Reshaping a nanobody against a PaaI family thioesterase

The target is a PaaI family thioesterase from Erysipelothrix, or possibly one domain of it: METNNSFMQHNGIEIVDVYEDYASTRVNFSNELTNYYGFFHGGVYFTLADSAAGLASRSNGANYVTLNANINFMKAVKSGYIYSKARVMSRTTKICVVNVDIFDDHDQLVNSGTYTMYRIK

The starting binder is a nanobody (VHH) of 122 residues: QVQLVETGGGLVQPGGSLRLSCTASGYLMIYHESNWVRQAPGKGLEWLSGITQGDGDTYYVDSVKGRFTISRDNAKNTLYLQMNSLQPDDTAVYFCARAFIDIKTGGKGYYWGQGTQVTVSS

The site centres on a target strand running from Glu14 to Tyr19, where acidic and hydrophobic side chains sit close together, and on the loop residue Glu20 that follows. Around it lie the target's Arg26, Tyr81 and Tyr83 on other strands, Arg58 and Ser59 on a helix, Asn60 in a loop, and the N-terminus. The nanobody meets this surface mainly through its CDR1 and CDR3 loops. Numbering is sequential along each chain and follows no antibody scheme.

Every structure and binding effect described here is computed, not measured. Each variant is built on the working design, the best so far, and compared with it.

The first replacement is I101L, in CDR3. The binder's Ile101 rests against target Val16, and their backbones share a hydrogen bond. The change is predicted to strengthen binding, so Leu101 enters the working design. Leucine keeps both interactions and also reaches target Glu14, while the binder's Phe100 takes over from its His32 in touching target Asp17. Leucine branches farther from the backbone than isoleucine, which may let it lie more comfortably along the strand.

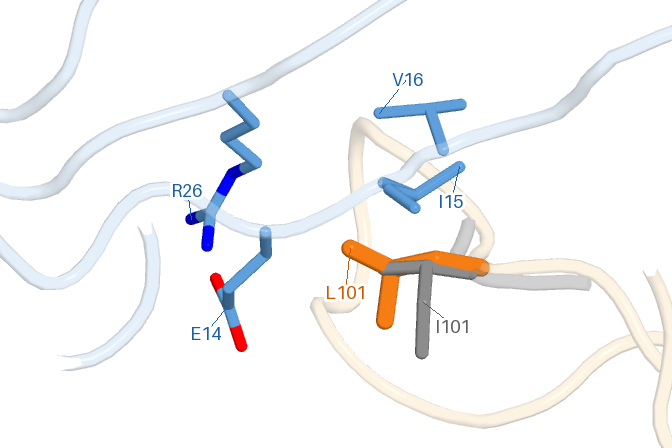
I101L beside target Glu14, Ile15, Val16 and Arg26, with the old side chain in gray, the new one in orange and target residues in blue. In every panel, a dashed line is a polar contact in that particular model; only those that persist from model to model count as bonds in the text.

Next, R98E and L101F change CDR3 together. The binder's Arg98 forms a salt bridge with target Asp17 and a hydrogen bond to the backbone of target Val18, while its Leu101 lies against target Glu14 and Val16. Predicted binding is greatly reduced, and the pair is dropped. The variant cannot be placed reliably on the target. Repulsion between the new glutamate and target Asp17 is a plausible cause, though the bulkier phenylalanine may contribute.

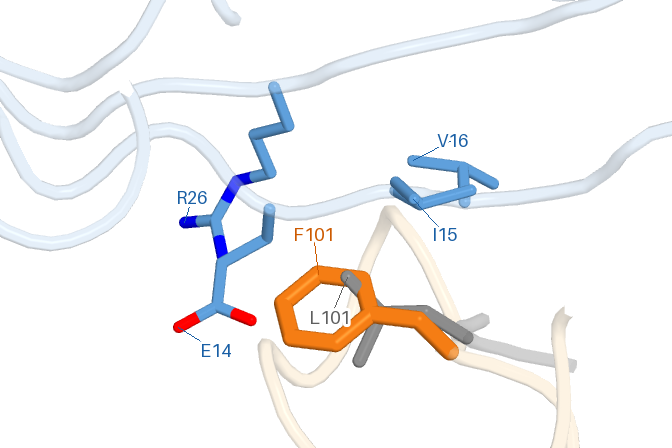
L101F with target Glu14, Ile15, Val16 and Arg26.

R98K revisits that arginine, alongside Y111F in CDR3, where the binder's Tyr111 hydrogen-bonds to target Asp17. The predicted effect is negative, and neither replacement is kept. Lysine preserves the salt bridge but loses the bond to the target's Val18 backbone, and phenylalanine finds no lasting contact. CDR1 contacts shift as well, with the binder's Tyr31 giving up its bond to the backbone of target Arg58. A positive charge alone may therefore be insufficient here: arginine's extra hydrogen bonding, tyrosine's hydroxyl or both seem to matter.

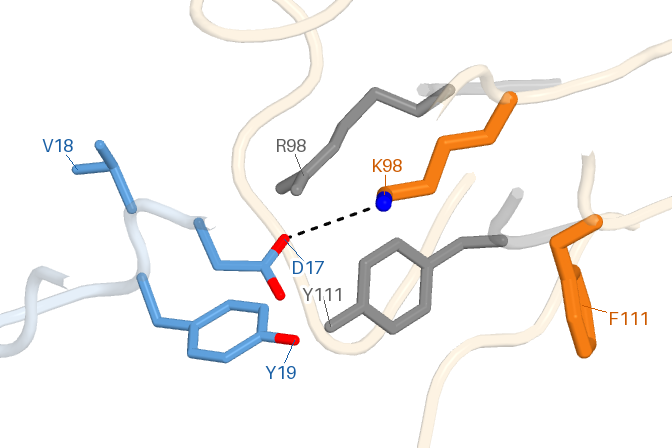
R98K and Y111F with target Asp17, Val18 and Tyr19.

In CDR1, L28F is paired with Y31R. The binder's Leu28 touches target Ser59 and Asn60, and its Tyr31 touches target Met1 and Thr3 while bonding to the Arg58 backbone. The result is a large predicted loss, which leaves the working design as it is. No dependable binding arrangement emerges. A ring at position 28 could crowd the end of the helix, or the new arginine could be repelled by target Arg58.

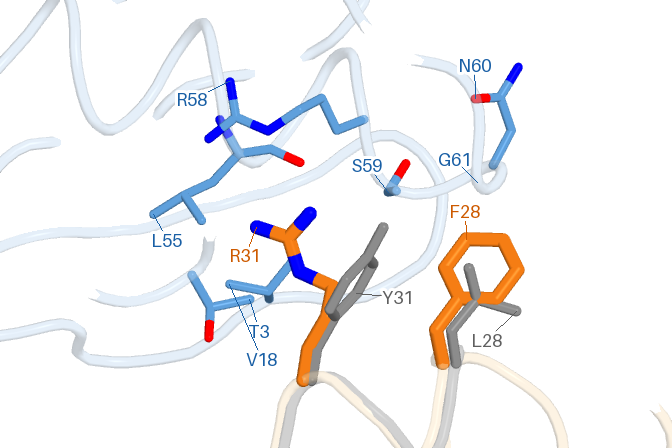
Y31R and L28F laid onto the earlier design's pose, with target Thr3, Val18, Leu55, Arg58, Ser59 and Asn60.

Another variant combines Y27I, R98E, L101D and I103V. The binder's Tyr27 in CDR1 leans on target Tyr19, its Arg98 and Leu101 hold the central strand, and its Ile103 in CDR3 nestles against target Val16, Tyr81 and Tyr83. The modelled interface deteriorates sharply, and all four are discarded. The nanobody's position is too uncertain to read new contacts. Two added carboxylates probably suit the target's Glu14 and Asp17 poorly, and the smaller side chains at 27 and 103 offer less surface to bury.

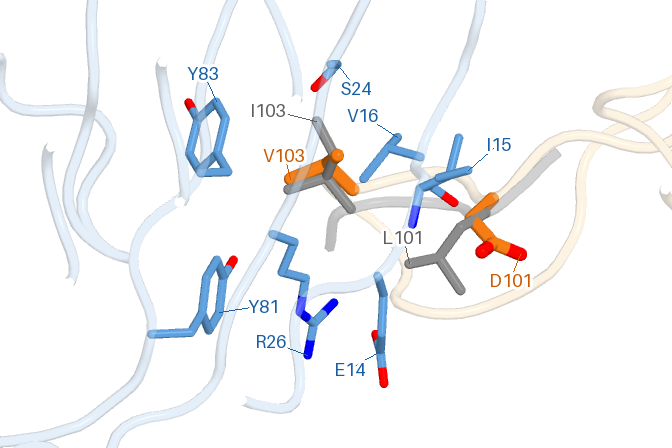
I103V and L101D with target Glu14, Val16, Arg26, Tyr81 and Tyr83.

F100L is a single replacement in CDR3, where the ring of Phe100 lies against target Asp17. It is predicted to weaken binding severely and is not carried forward. The complex no longer takes a well-defined form. Because nothing else changes, the loss belongs to this position. Leucine is hydrophobic too, so the size or flat shape of the ring is probably what counts.

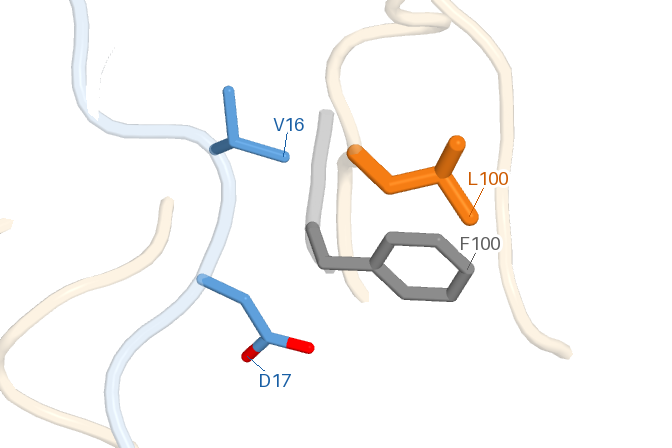
F100L with target Val16 and Asp17.

G26P, L101H, I103L and Y111T come as a group. The binder's Gly26 in CDR1 shares a backbone hydrogen bond with target Glu20, its Leu101 and Ile103 both meet target Val16, and its Tyr111 bonds to target Asp17. Predicted binding falls steeply, so the working design stands. With no trustworthy placement, the cause stays open. Proline restricts the backbone and lacks an amide hydrogen, which could disturb the bond to target Glu20, but any of the CDR3 replacements could also be responsible.

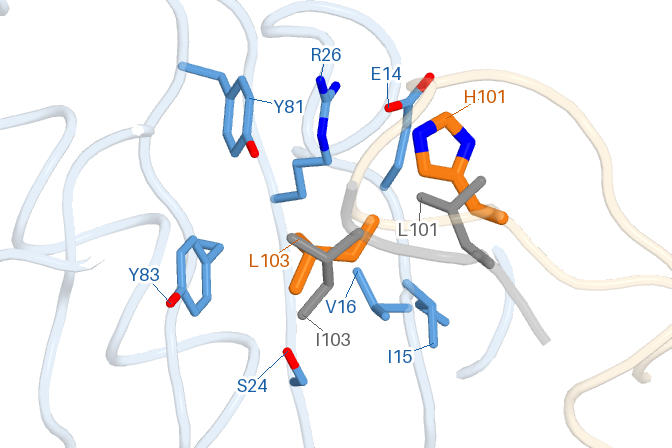
I103L and L101H with target Glu14, Val16, Arg26, Tyr81 and Tyr83.

G26D and F100W alter the glycine bonded to target Glu20 and the ring resting on target Asp17. The predicted effect is strongly negative, and both are set aside. The nanobody finds no convincing position on the target. Aspartate would bring a negative charge near the target's Glu20, and tryptophan may be too large for its place, but the two possibilities cannot be separated.

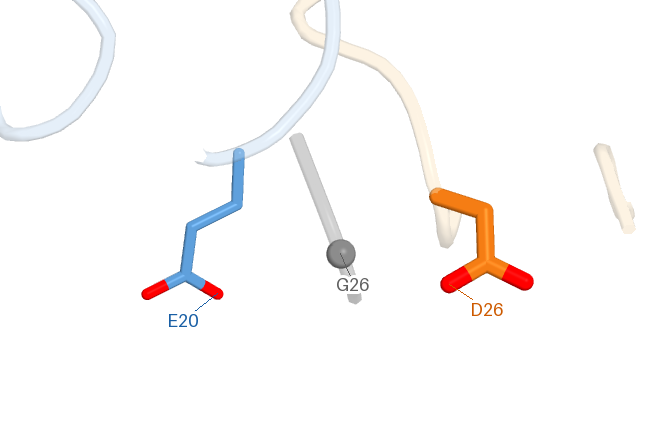
G26D with target Glu20.

Y31H comes with F100Y. The binder's Tyr31 touches target Met1 and Thr3 and bonds to the Arg58 backbone, while its Phe100 touches target Asp17. Predicted binding is improved, and both replacements join the working design. His31 sits against target Ser59 in place of the tyrosine's former partners, and Tyr100 keeps the contact with target Asp17. A smaller polar ring may fit better beside the helix, while tyrosine at 100 preserves the six-membered ring and adds a hydroxyl in polar surroundings. Either or both could supply the gain.

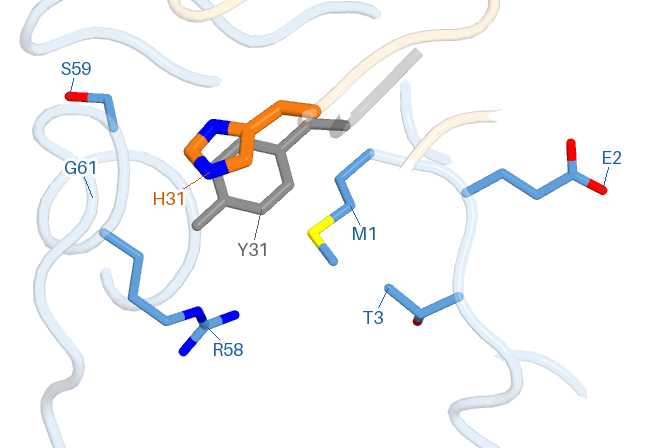
Y31H with target Met1, Glu2, Thr3, Arg58, Ser59 and Gly61.

The next variant carries H31Y, Q53N, Y100F and L101I. Beforehand, the binder's His31 touches target Ser59, its Gln53 in CDR2 grazes target Glu2 and Thr3, and its Tyr100 and Leu101 cover the target strand from Glu14 to Asp17. A large predicted loss follows, and the variant is dropped. Tyr31 now meets target Met1, Thr3, Val18 and Leu55, and Asn53 hydrogen-bonds to target Thr3. However, Phe100 only skims the strand, and Ile101 retains just its backbone bond. This is the starting sequence plus Q53N, so undoing the earlier gains probably explains much of the loss.

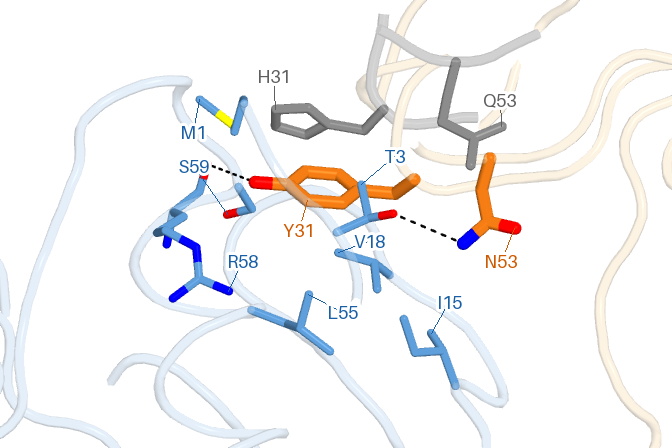
H31Y and Q53N with target Met1, Thr3, Val18, Leu55, Arg58 and Ser59.

L28P, H31F, D55G and G109Y span all three binding loops. The binder's Leu28 and His31 touch target Asn60 and Ser59 respectively, while its Asp55 and Gly109 have no consistent target partner. The set is predicted to weaken binding and is not kept. Pro28 meets target Ser59, and Phe31 settles against target Val18, Leu55 and Arg58. Elsewhere, the binder's Val2, Tyr100 and Ile103 lose touch with target Tyr19, Asp17 and Tyr81 respectively. The new CDR1 contacts may come at the expense of the fit across the rest of the site.

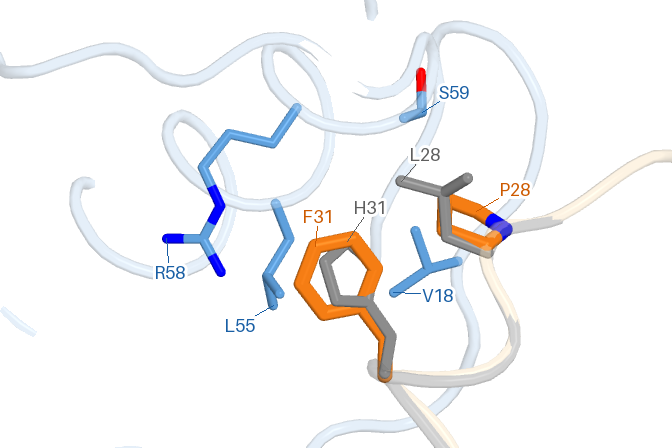
H31F and L28P, with the old binder laid onto the new pose, beside target Val18, Leu55, Arg58 and Ser59.

G26K is then combined with D55G. The binder's Gly26 bonds to target Glu20 through the backbone, and its Asp55 in CDR2 does not regularly touch the target. Predicted binding is essentially unchanged, and the working design stays the same. Lys26 keeps the backbone bond, and Gly55 gains no contact. A bond between backbones can survive a new side chain, which likely explains why lysine is tolerated.

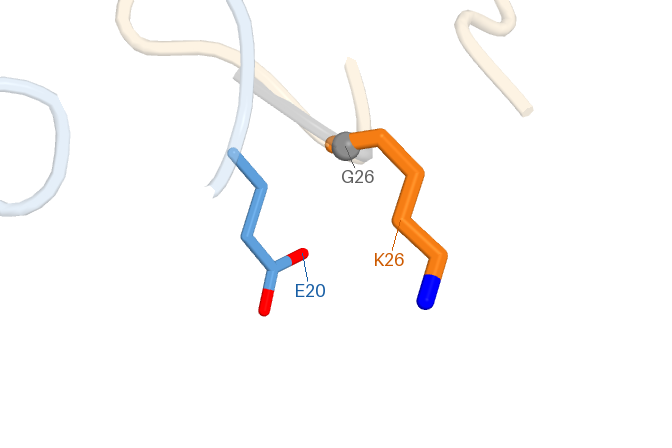
G26K with target Glu20.

Q53D replaces the CDR2 glutamine that brushes target Glu2 and Thr3. The predicted effect is about neutral, and Gln53 stays. Aspartate makes only a glancing contact with target Glu2, probably too slight for the like charges to matter.

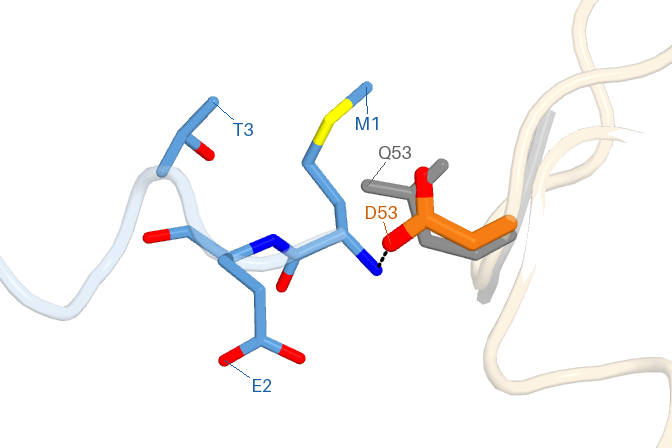
Q53D with target Met1, Glu2 and Thr3.

H31W, H32D, Y100H and I103M change CDR1 and CDR3 at once. The binder's His31 touches target Ser59, its His32 touches target Val18 and bonds to that backbone, and its Tyr100 rests on target Asp17. Its Ile103 meets target Val16, Tyr81 and Tyr83 and bonds through its backbone to target Arg26. The modelled interface deteriorates greatly, and none of these is kept. No reliable complex emerges. Aspartate near the acidic strand is one suspect, though the other replacements also alter contacting side chains.

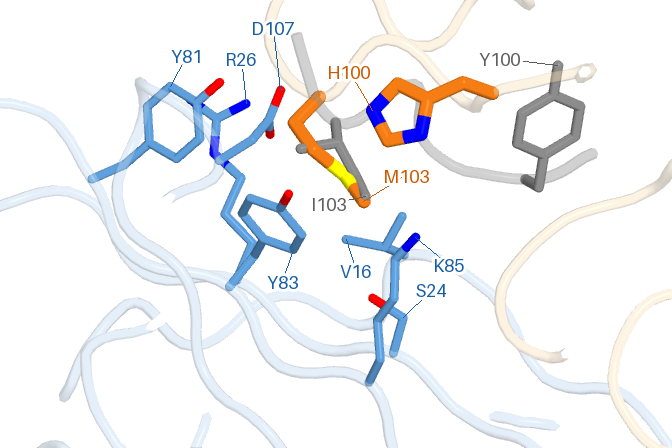
I103M and Y100H with target Val16, Ser24, Arg26, Tyr81 and Tyr83.

G26K and D55G return together with K108R and G109K in CDR3. Of the binder residues replaced, only Gly26 has a consistent partner, through its backbone bond to target Glu20. The variant brings a predicted gain, and all four replacements enter the working design. Lys26 preserves that bond, and the other three make no lasting contact, so the contacts do not explain the result. Since G26K with D55G is neutral, the gain appears to need K108R, G109K or both, perhaps through the shape of CDR3 or longer-range attraction to the acidic strand.

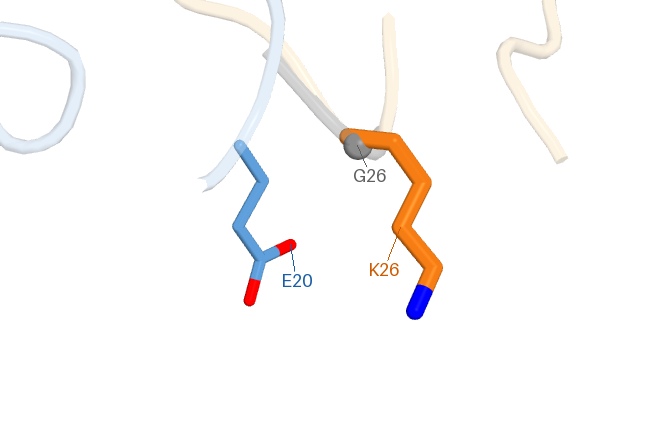
G26K beside target Glu20.

The best design overall carries G26K, Y31H, D55G, F100Y, I101L, K108R and G109K. Its predicted binding is far better than that of the start, and its interface is modelled with moderate confidence.

Its sequence is: QVQLVETGGGLVQPGGSLRLSCTASKYLMIHHESNWVRQAPGKGLEWLSGITQGGGDTYYVDSVKGRFTISRDNAKNTLYLQMNSLQPDDTAVYFCARAYLDIKTGGRKYYWGQGTQVTVSS

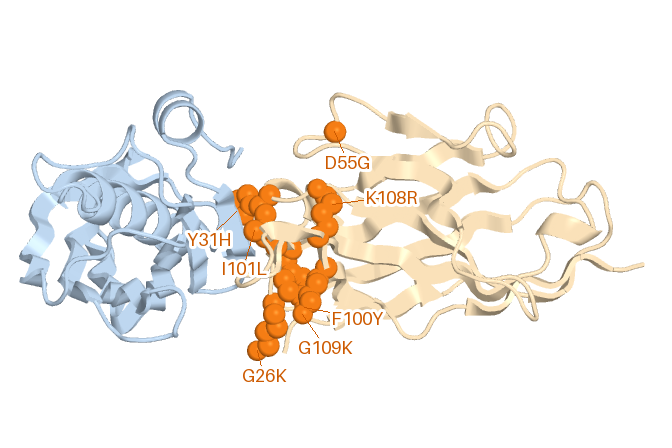
The whole final complex, with the target in pale blue, the binder in pale orange and side chains that differ from the start as orange spheres.

The predictions favor a binder that follows the target strand closely with CDR3. Around target Asp17, they prefer arginine at binder position 98, tyrosine at 111 and a six-membered aromatic ring at 100, tyrosine in the best design. Around target Val16, they prefer leucine to isoleucine at 101. Isoleucine at 103 reaches target Tyr81 and Tyr83, though its alternatives appear only in combinations. The binder's His32 holds target Val18, its Val2 and Tyr27 meet target Tyr19, and its Leu28 and His31 cover the end of the helix. Glycine or lysine at 26 maintains the backbone bond to target Glu20, and the binder's Arg108 and Lys109 appear favored as a pair despite lacking lasting contacts.

The predictions argue most directly against leucine at 100. With less certainty, because these replacements come in groups, they also disfavor acidic side chains facing the acidic strand, tryptophan at 100, rings at 101, proline in CDR1 and loss of the tyrosine at 111.